Design review of an antibody Fv against a bacterial UPF0033 domain-containing protein

Target sequence: MMSGAPEQTVESLDLKGEVCPYTFVKTKLALEELQSGQVLRVIVDNPGSAANVPRSLHSEGHVVVDVTQLNDTDWAITVKKA

Starting Fv: VH: QVQLQESGPGLVKPSETLSLTCTVSGFSVSRYSVHWVRQAPGKGLEWLGVIFPLGMTIYNTPFTSRLTISVDTSKNQFSLKLSSVTAADTAVYYCARQNDMPFDHWGQGTLVTVSS VL: EIVLTQSPDFQSVTPKEKVTITCRASQSINNFLHWYQQKPDQSPKLLIKHVNELQSGIPSRFSGSGSGTDFTLTINSLEAEDAATYYCQQINSRPFTFGQGTKLEIK

Backbone model:
């Protein structure tokens, strides 16, 4: 599911079932397909990734817009590519 | 129903540390990001920083050396500490919940005056 | 840092009038723009999210539009209770910033 204004498309990346470091690696690869300023919404299902992926994205200069726990097992990480 | 309530001393002396608590109810502090925003008397809103689920923090650049935001999930409380305060830090301080990007619920705010 | 410049700073308005408040960003913020209403001695209240999405419980006389760098909040048929200061906010880039505010008063 994608949402956003006509000029901006939010891409989604479902990484449920993946673990670190692959959740971060796959997030980086997805961001490489995007233009600066585009937004990626990443779903992970483990607390290790939910904690570490946002920190790694922030340290690489991307904008972590939000992190939300969607239910008992899943988190959404919203990031804007720098 | 979602509620946030700021509390702390109303008066802080220059060079000391301002310390505030945001007590929440109606949502899990472990699921939503919380932001701190301040408003100097008669002025606009200034974003201070955020704490995300699982504890990651990001601070507005001028405050990175003075600001600490933390959470105690067992008490449903967020905390803000701002060290080495001056009169320029006099403001109403708000905590606000982030939901689907905007800040959908704000506390009532607490005035902190920095004065000798 | 992205500066949001609102116009006007202040406007004295008559009930039932249409009011338009603008917010201009110093660089593109795409659609990551929100509007808040702050009544005297109260905390801000979310009105509109993502440029044009009305928050639950907000009267339909409020609407938003725009994209990129130019955004507008419109109040169709102003009511006395709409006297407040209105702020735009961007969350496109850190630091997240607010416009300087637009104060509406009733004549």
């Amino acid at each position: 599911m994608m949402s956003g204004a006509p000029e901006q498309t939010v891409e989604s990346l479902d990484l449920k079932g993946e673990v670190c470091p692959y959740t971060f690696v796959k997030t980086k690869l997805a961001l490489e397909e995007l233009q600066s300023g585009q937004v990626l919404r990443v779903i992970v299902d483990n607390p290790g990734s939910a904690a570490n992926v946002p920190r790694s994205l922030h340290s690489e200069g991307h904008v972590v817009v939000d992190v939300t726990q969607l239910n008992d097992t899943d988190w959404a990480i919203t990031v804007k590519k720098a | 129903q979602v509620q946030l309530q700021e509390s702390g001393p109303g008066l802080v002396k220059p060079s000391e540390t301002l310390s505030l608590t945001c007590t929440v109810s109606g949502f899990s502090v472990s699921r939503y990001s919380v932001h701190w925003v301040r408003q100097a008397p008669g002025k606009g809103l200034e974003w201070l920083g955020v704490i995300f689920p699982l504890g990651m923090t990001i601070y507005n650049t001028p405050f990175t050396s003075r600001l600490t935001i933390s959470v105690d999930t067992s008490k449903n409380q967020f905390s803000l500490k701002l060290s080495s305060v001056t009169a320029a830090d006099t403001a109403v301080y708000y905590c606000a919940r982030q939901n689907d990007m905007p800040f959908d619920h704000w506390g009532q705010g607490t005035l902190v005056t920095v004065s000798s | 840092e992205i500066v949001l410049t609102q116009s006007p700073d202040f406007q004295s308005v008559t009930p039932k009038e249409k009011v338009t408040i603008t917010c201009r960003a110093s660089q593109s913020i795409n659609n990551f723009l929100h509007w808040y209403q702050q009544k005297p001695d109260q905390s801000p209240k979310l009105l509109i999210k993502h440029v044009n999405e009305l928050q639950s419980g907000i009267p339909s006389r409020f609407s938003g539009s725009g994209s990129g760098t130019d955004f507008t909040l419109t109040i169709n048929s102003l009511e006395a209770e709409d006297a407040a200061t209105y702020y735009c906010q961007q969350i496109n880039s850190r630091p997240f910033t607010f416009g300087q505010g637009t104060k509406l008063e009733i004549k």

The site spans strand residues, chiefly V39, V63 to Q69 and K80, and a helical face from P47 to H58. Target residues carry no prefix; binder residues carry H: or L: for the heavy or light chain, each numbered sequentially. All structures and binding outcomes here are computed predictions, not measurements.

1. Q to Y at position H:98 leaves the predicted hold on the target as it was. The glutamine hydrogen-bonds to the V65 backbone and rests against D66. Tyrosine lies against both without that bond, perhaps an even trade. The starting design stays.

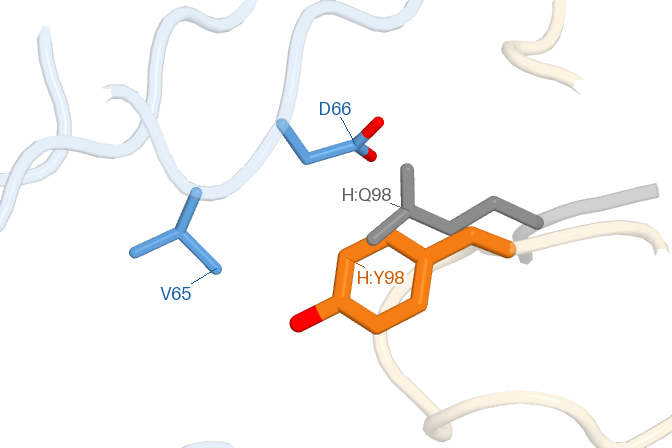
Q to Y at H:98 beside V65 and D66, with the old side chain gray, the new one orange and target residues blue. Dashes in these pictures mark polar contacts in a single prediction; the text goes by what most predictions agree on, which may be fewer bonds.

2. I to Y at position H:58 is expected to weaken binding. Tyrosine keeps the isoleucine's contact with target H58, adds a hydrogen bond to it and reaches V64. However, H:S33 loses its bond to D66 and H:D100 comes near that like-charged residue, suggesting that the larger ring shifts the fit. The edit is dropped.

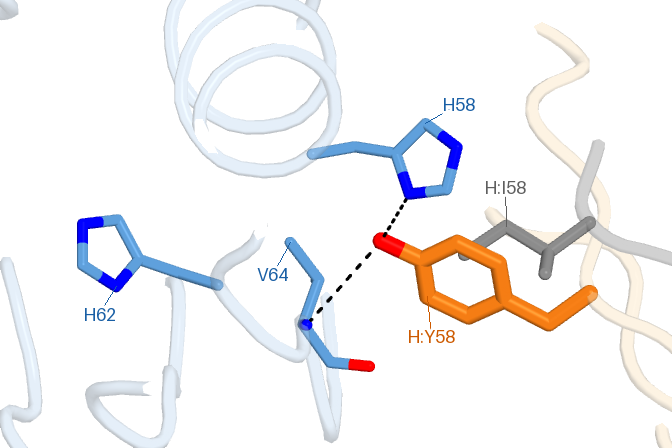
I to Y at H:58, with target H58, H62 and V64.

3. With R to L at position H:31 and M to E at H:56, the complex is predicted to form far less readily. The arginine forms a salt bridge with D72, and the methionine covers P54, R55 and H58. The variant cannot be placed reliably, so its contacts are unknown. Burying a glutamate may be costly, but neither edit is isolated, and neither is kept.

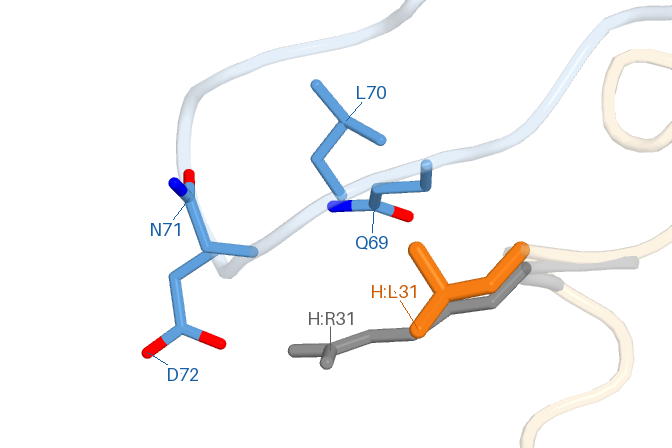
R to L at H:31, overlaid on the earlier pose near Q69, N71 and D72.

4. Upon N to D at position L:30, the modelled complex forms more readily, giving a new best design so far. The asparagine lies against Q8, whereas aspartate only grazes G37. These contacts do not explain the gain, though longer-range attraction to K80 is possible.

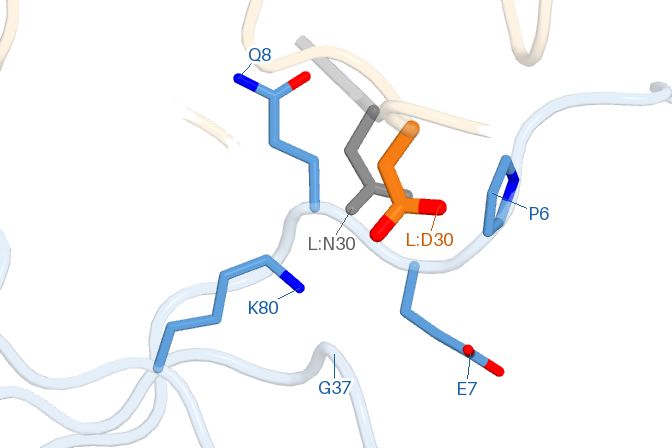
N to D at L:30, with Q8, G37 and K80.

5. L to Y at position H:54, with D back to N at L:30, leaves the computed hold about level with the best design so far. Tyrosine covers P47, A50, A51 and W75 as leucine does, and its backbone bonds to R55. L:N30 only brushes G37 and V39. A benefit from tyrosine could be masking a cost from the reversal, but neither edit is retained.

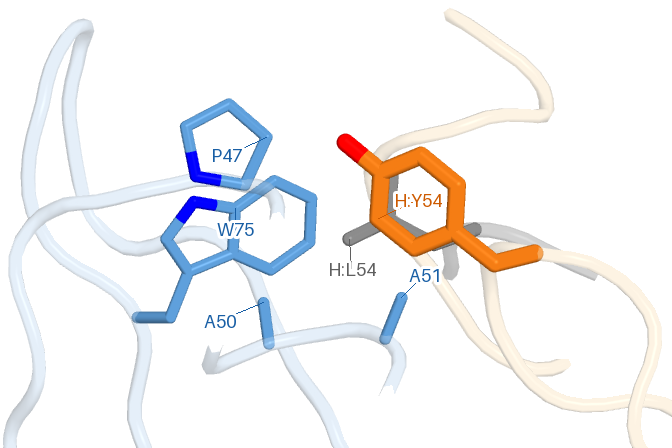
L to Y at H:54, among P47, A50, A51 and W75.

6. R to S at position H:31 and R to Y at L:94 are together expected to improve binding, and both carry forward. Serine keeps the backbone bond with Q69 but gives up the D72 salt bridge. Tyrosine stays against V63 and exchanges the arginine's hydrogen bond to target H58 for one to the V64 backbone. It may suit this valine-rich strand better, though either edit could supply the gain.

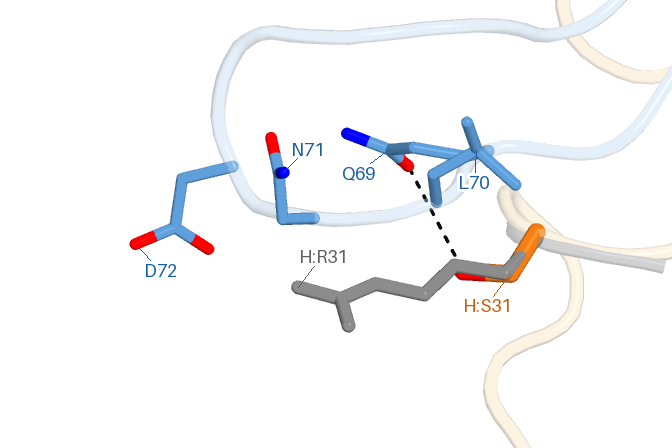
R to S at H:31, with Q69, N71 and D72.

7. If the binder takes S to M at position H:33 and Q to M at H:98, the complex is predicted to form about as readily. Hydrogen bonds to D66 and the V65 and V67 backbones give way to packing against the same stretch. Nonpolar contact apparently can substitute here. Neither edit is kept.

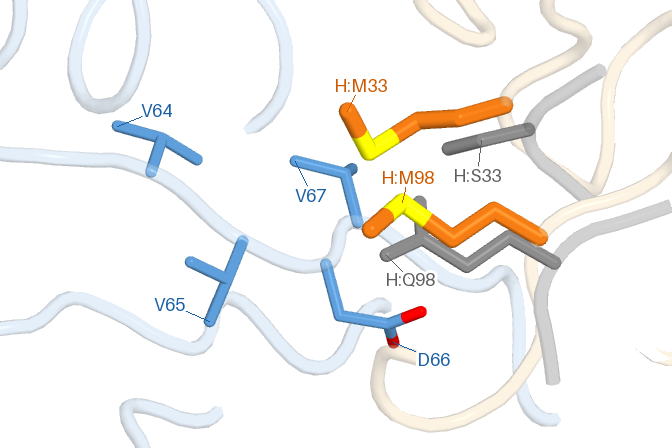
S to M at H:33 and Q to M at H:98, along V64 to V67.

8. Upon N to L at position L:31 and N to Y at L:92, the modelled complex forms much less readily, and both are discarded. Leucine settles against E7 and Q8, where asparagine hardly reaches Q8. Tyrosine retains the backbone bond to K80 but replaces the side-chain bond with packing, and H:S33 loses both its hydrogen bonds. Bulk beside K80 may displace the binder, although this round cannot separate the edits.

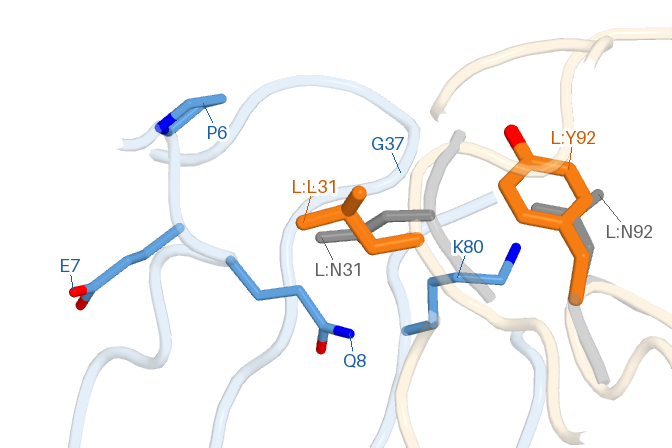
N to Y at L:92 and N to L at L:31, with E7, Q8 and K80.

9. S to R at position H:33 and F to R at H:52 leave the predicted hold far looser. Serine bonds to D66 and V67, while phenylalanine lies across V64, D66 and V67. No dependable placement emerges for the variant. Two long cations probably fit poorly in this close-packed centre, despite the acidic D66. Both are dropped.

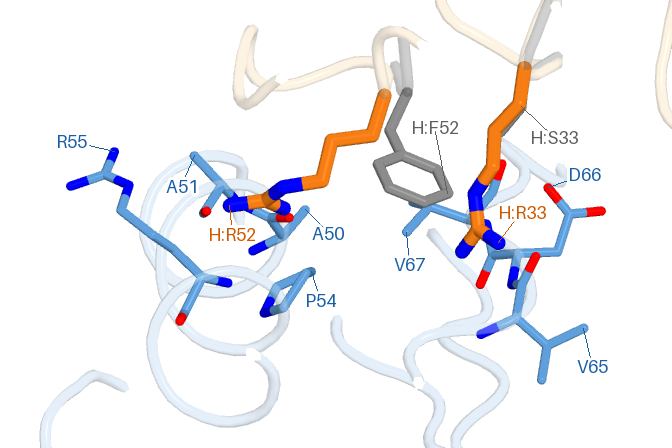
F to R at H:52 and S to R at H:33, overlaid on the earlier pose near P54, R55, D66 and V67.

10. F to I at position H:52 is expected to weaken binding. Isoleucine keeps V67 and reaches P54 but leaves V64 and D66, and both H:S33 hydrogen bonds disappear. The flat ring seems to cover the strand better than a smaller, branched side chain, and it stays.

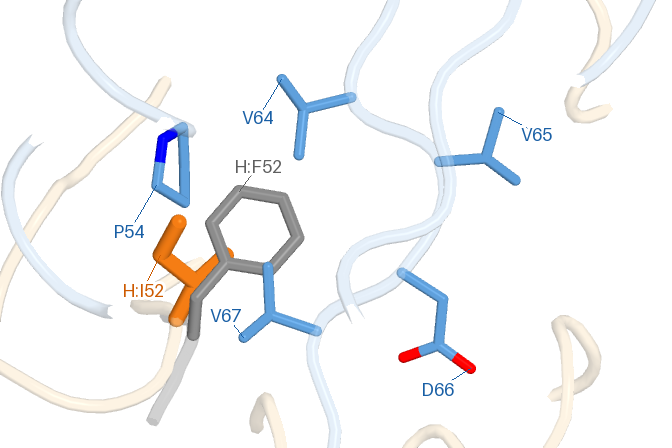
F to I at H:52, with P54 and V64 to V67.

11. With S to G at position H:31 and I to V at L:91, the complex is predicted to form less readily. Glycine loses the backbone bond with Q69, possibly through added flexibility, and valine loses the isoleucine's faint contact with V65. Either loss could matter, and neither edit is kept.

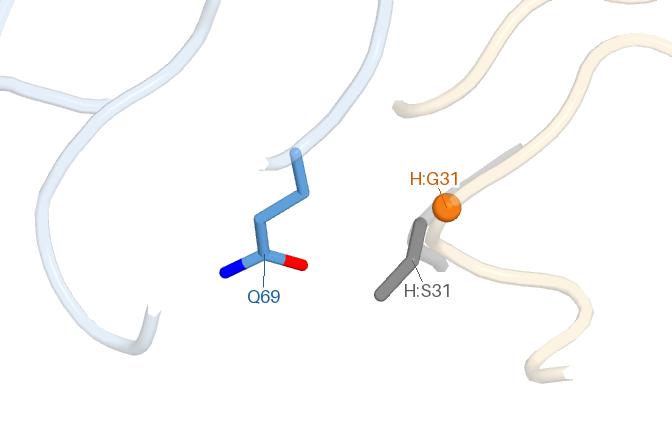
S to G at H:31, beside Q69.

12. Upon S to A at position H:30 and N to L at L:31, the modelled complex forms about as readily, and the design is unchanged. Alanine, like serine, only skims Q69. Leucine again meets E7 and Q8, with no evident benefit. Its tolerance here points to L:Y92 as the likelier problem in round 8.

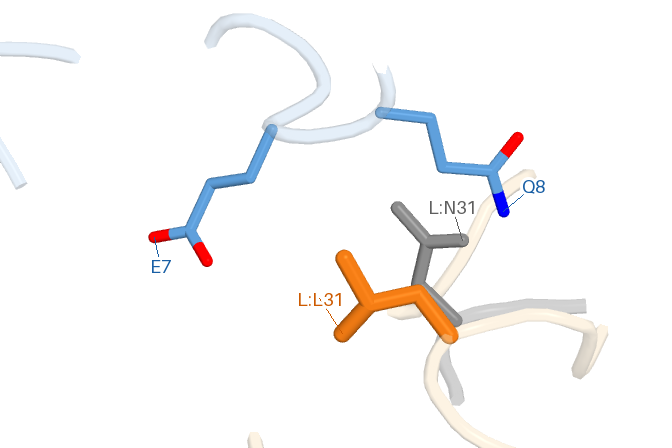
N to L at L:31, with E7 and Q8.

13. N to S at position L:52 and F to W at L:96 leave the predicted hold tighter, and both carry forward. Neither residue at L:52 touches the target steadily. Tryptophan just reaches V65, which phenylalanine does not, and the H:L54 backbone bonds to R55. The larger ring may fill spare space, but these small changes explain little.

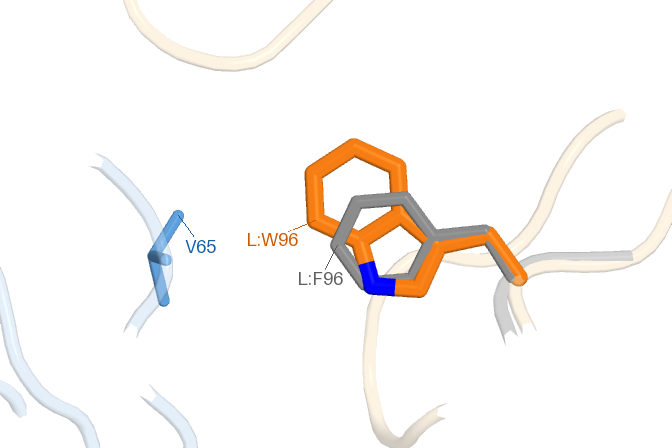
F to W at L:96, beside V65.

14. M to L at position H:101 and Y back to R at L:94 are expected to weaken binding, and are set aside. Leucine keeps V65 but loses V39. Arginine bonds to target H58 and the H62 backbone instead of engaging V63 and V64, and two light-chain contacts with K80 vanish. This fits a preference for tyrosine, though the leucine's shorter reach may contribute.

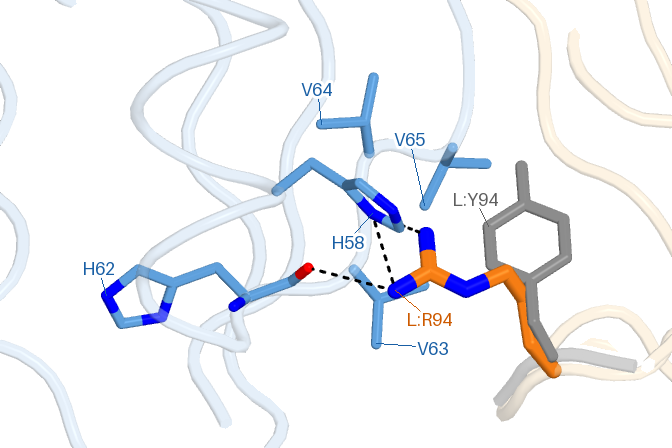
Y to R at L:94, with target H58, H62, V63 and V64.

15. If the binder takes F to Y at position L:32, the complex is predicted to form about as readily. Both rings rest on V39 and K80, and tyrosine adds hydrogen bonds to Q8 and the G37 backbone. These may merely replace bonds to water. Phenylalanine stays.

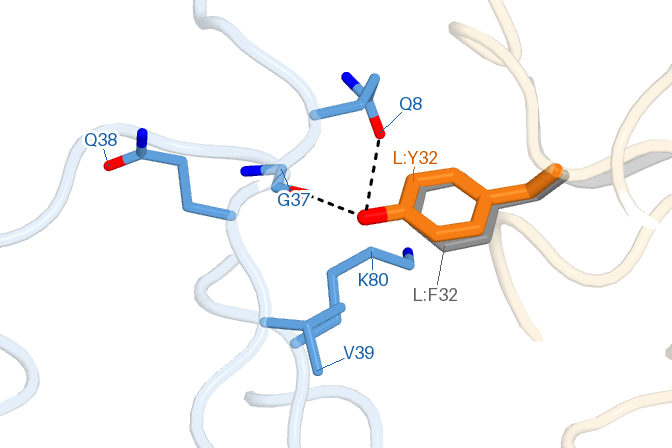
F to Y at L:32, with Q8, G37, V39 and K80.

16. Upon N to D at position L:92, the modelled complex forms about as readily as before. The backbone bond to K80 persists, and the side-chain hydrogen bond becomes a salt bridge. The cost of stripping water from the charges may cancel their attraction. Asparagine stays.

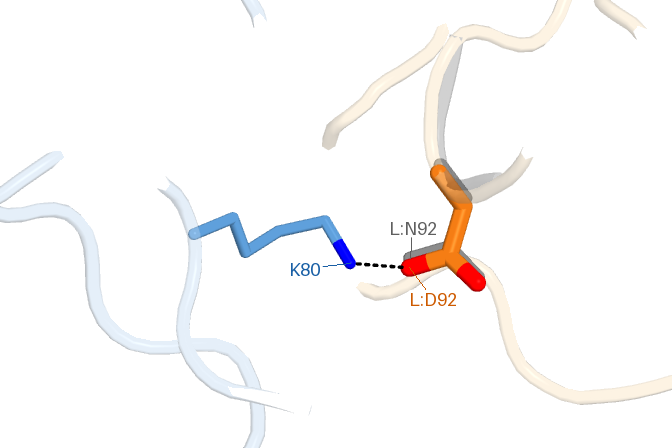
N to D at L:92, beside K80.

The best design overall comes from round 13 and is predicted to bind far better than the start. It carries H:S31, L:D30, L:S52, L:Y94 and L:W96.

Final Fv: VH: QVQLQESGPGLVKPSETLSLTCTVSGFSVSSYSVHWVRQAPGKGLEWLGVIFPLGMTIYNTPFTSRLTISVDTSKNQFSLKLSSVTAADTAVYYCARQNDMPFDHWGQGTLVTVSS VL: EIVLTQSPDFQSVTPKEKVTITCRASQSIDNFLHWYQQKPDQSPKLLIKHVSELQSGIPSRFSGSGSGTDFTLTINSLEAEDAATYYCQQINSYPWTFGQGTKLEIK

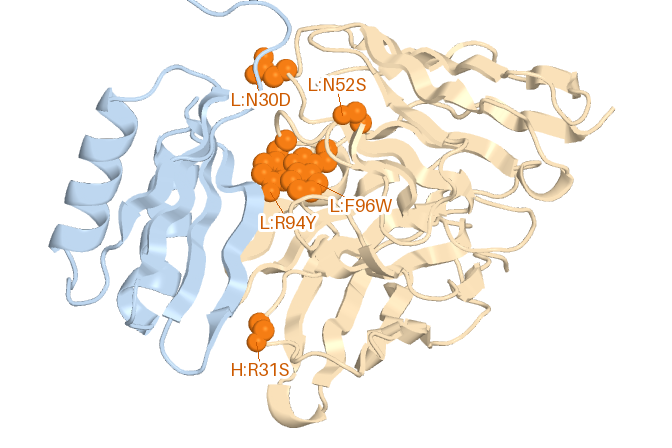
The final complex, with the target pale blue, the binder pale orange and side chains that differ from the start as orange spheres.

The predictions favor a binder that covers the V63 to Q69 strand with uncharged side chains and hydrogen-bonds to its backbone. That means an aromatic ring at H:52, a backbone bond from H:31 to Q69, and probably tyrosine at L:94 and methionine at H:101. H:33 and H:98 work either as the original polar pair or as two methionines. Nonpolar side chains at H:54, H:56 and H:58 cover the helix, while K80 is met by a ring at L:32 and asparagine or aspartate at L:92. Aspartate at L:30 is favored, as is L:W96 together with L:S52, despite little direct contact.

The predictions disfavor tyrosine at H:58, isoleucine at H:52, paired arginines at H:33 and H:52, and probably a bulky ring at L:92. H:L31 with H:E56 and H:G31 with L:V91 are disfavored as pairs. The D72 salt bridge appears dispensable, and extra contacts around Q8 bring no predicted gain.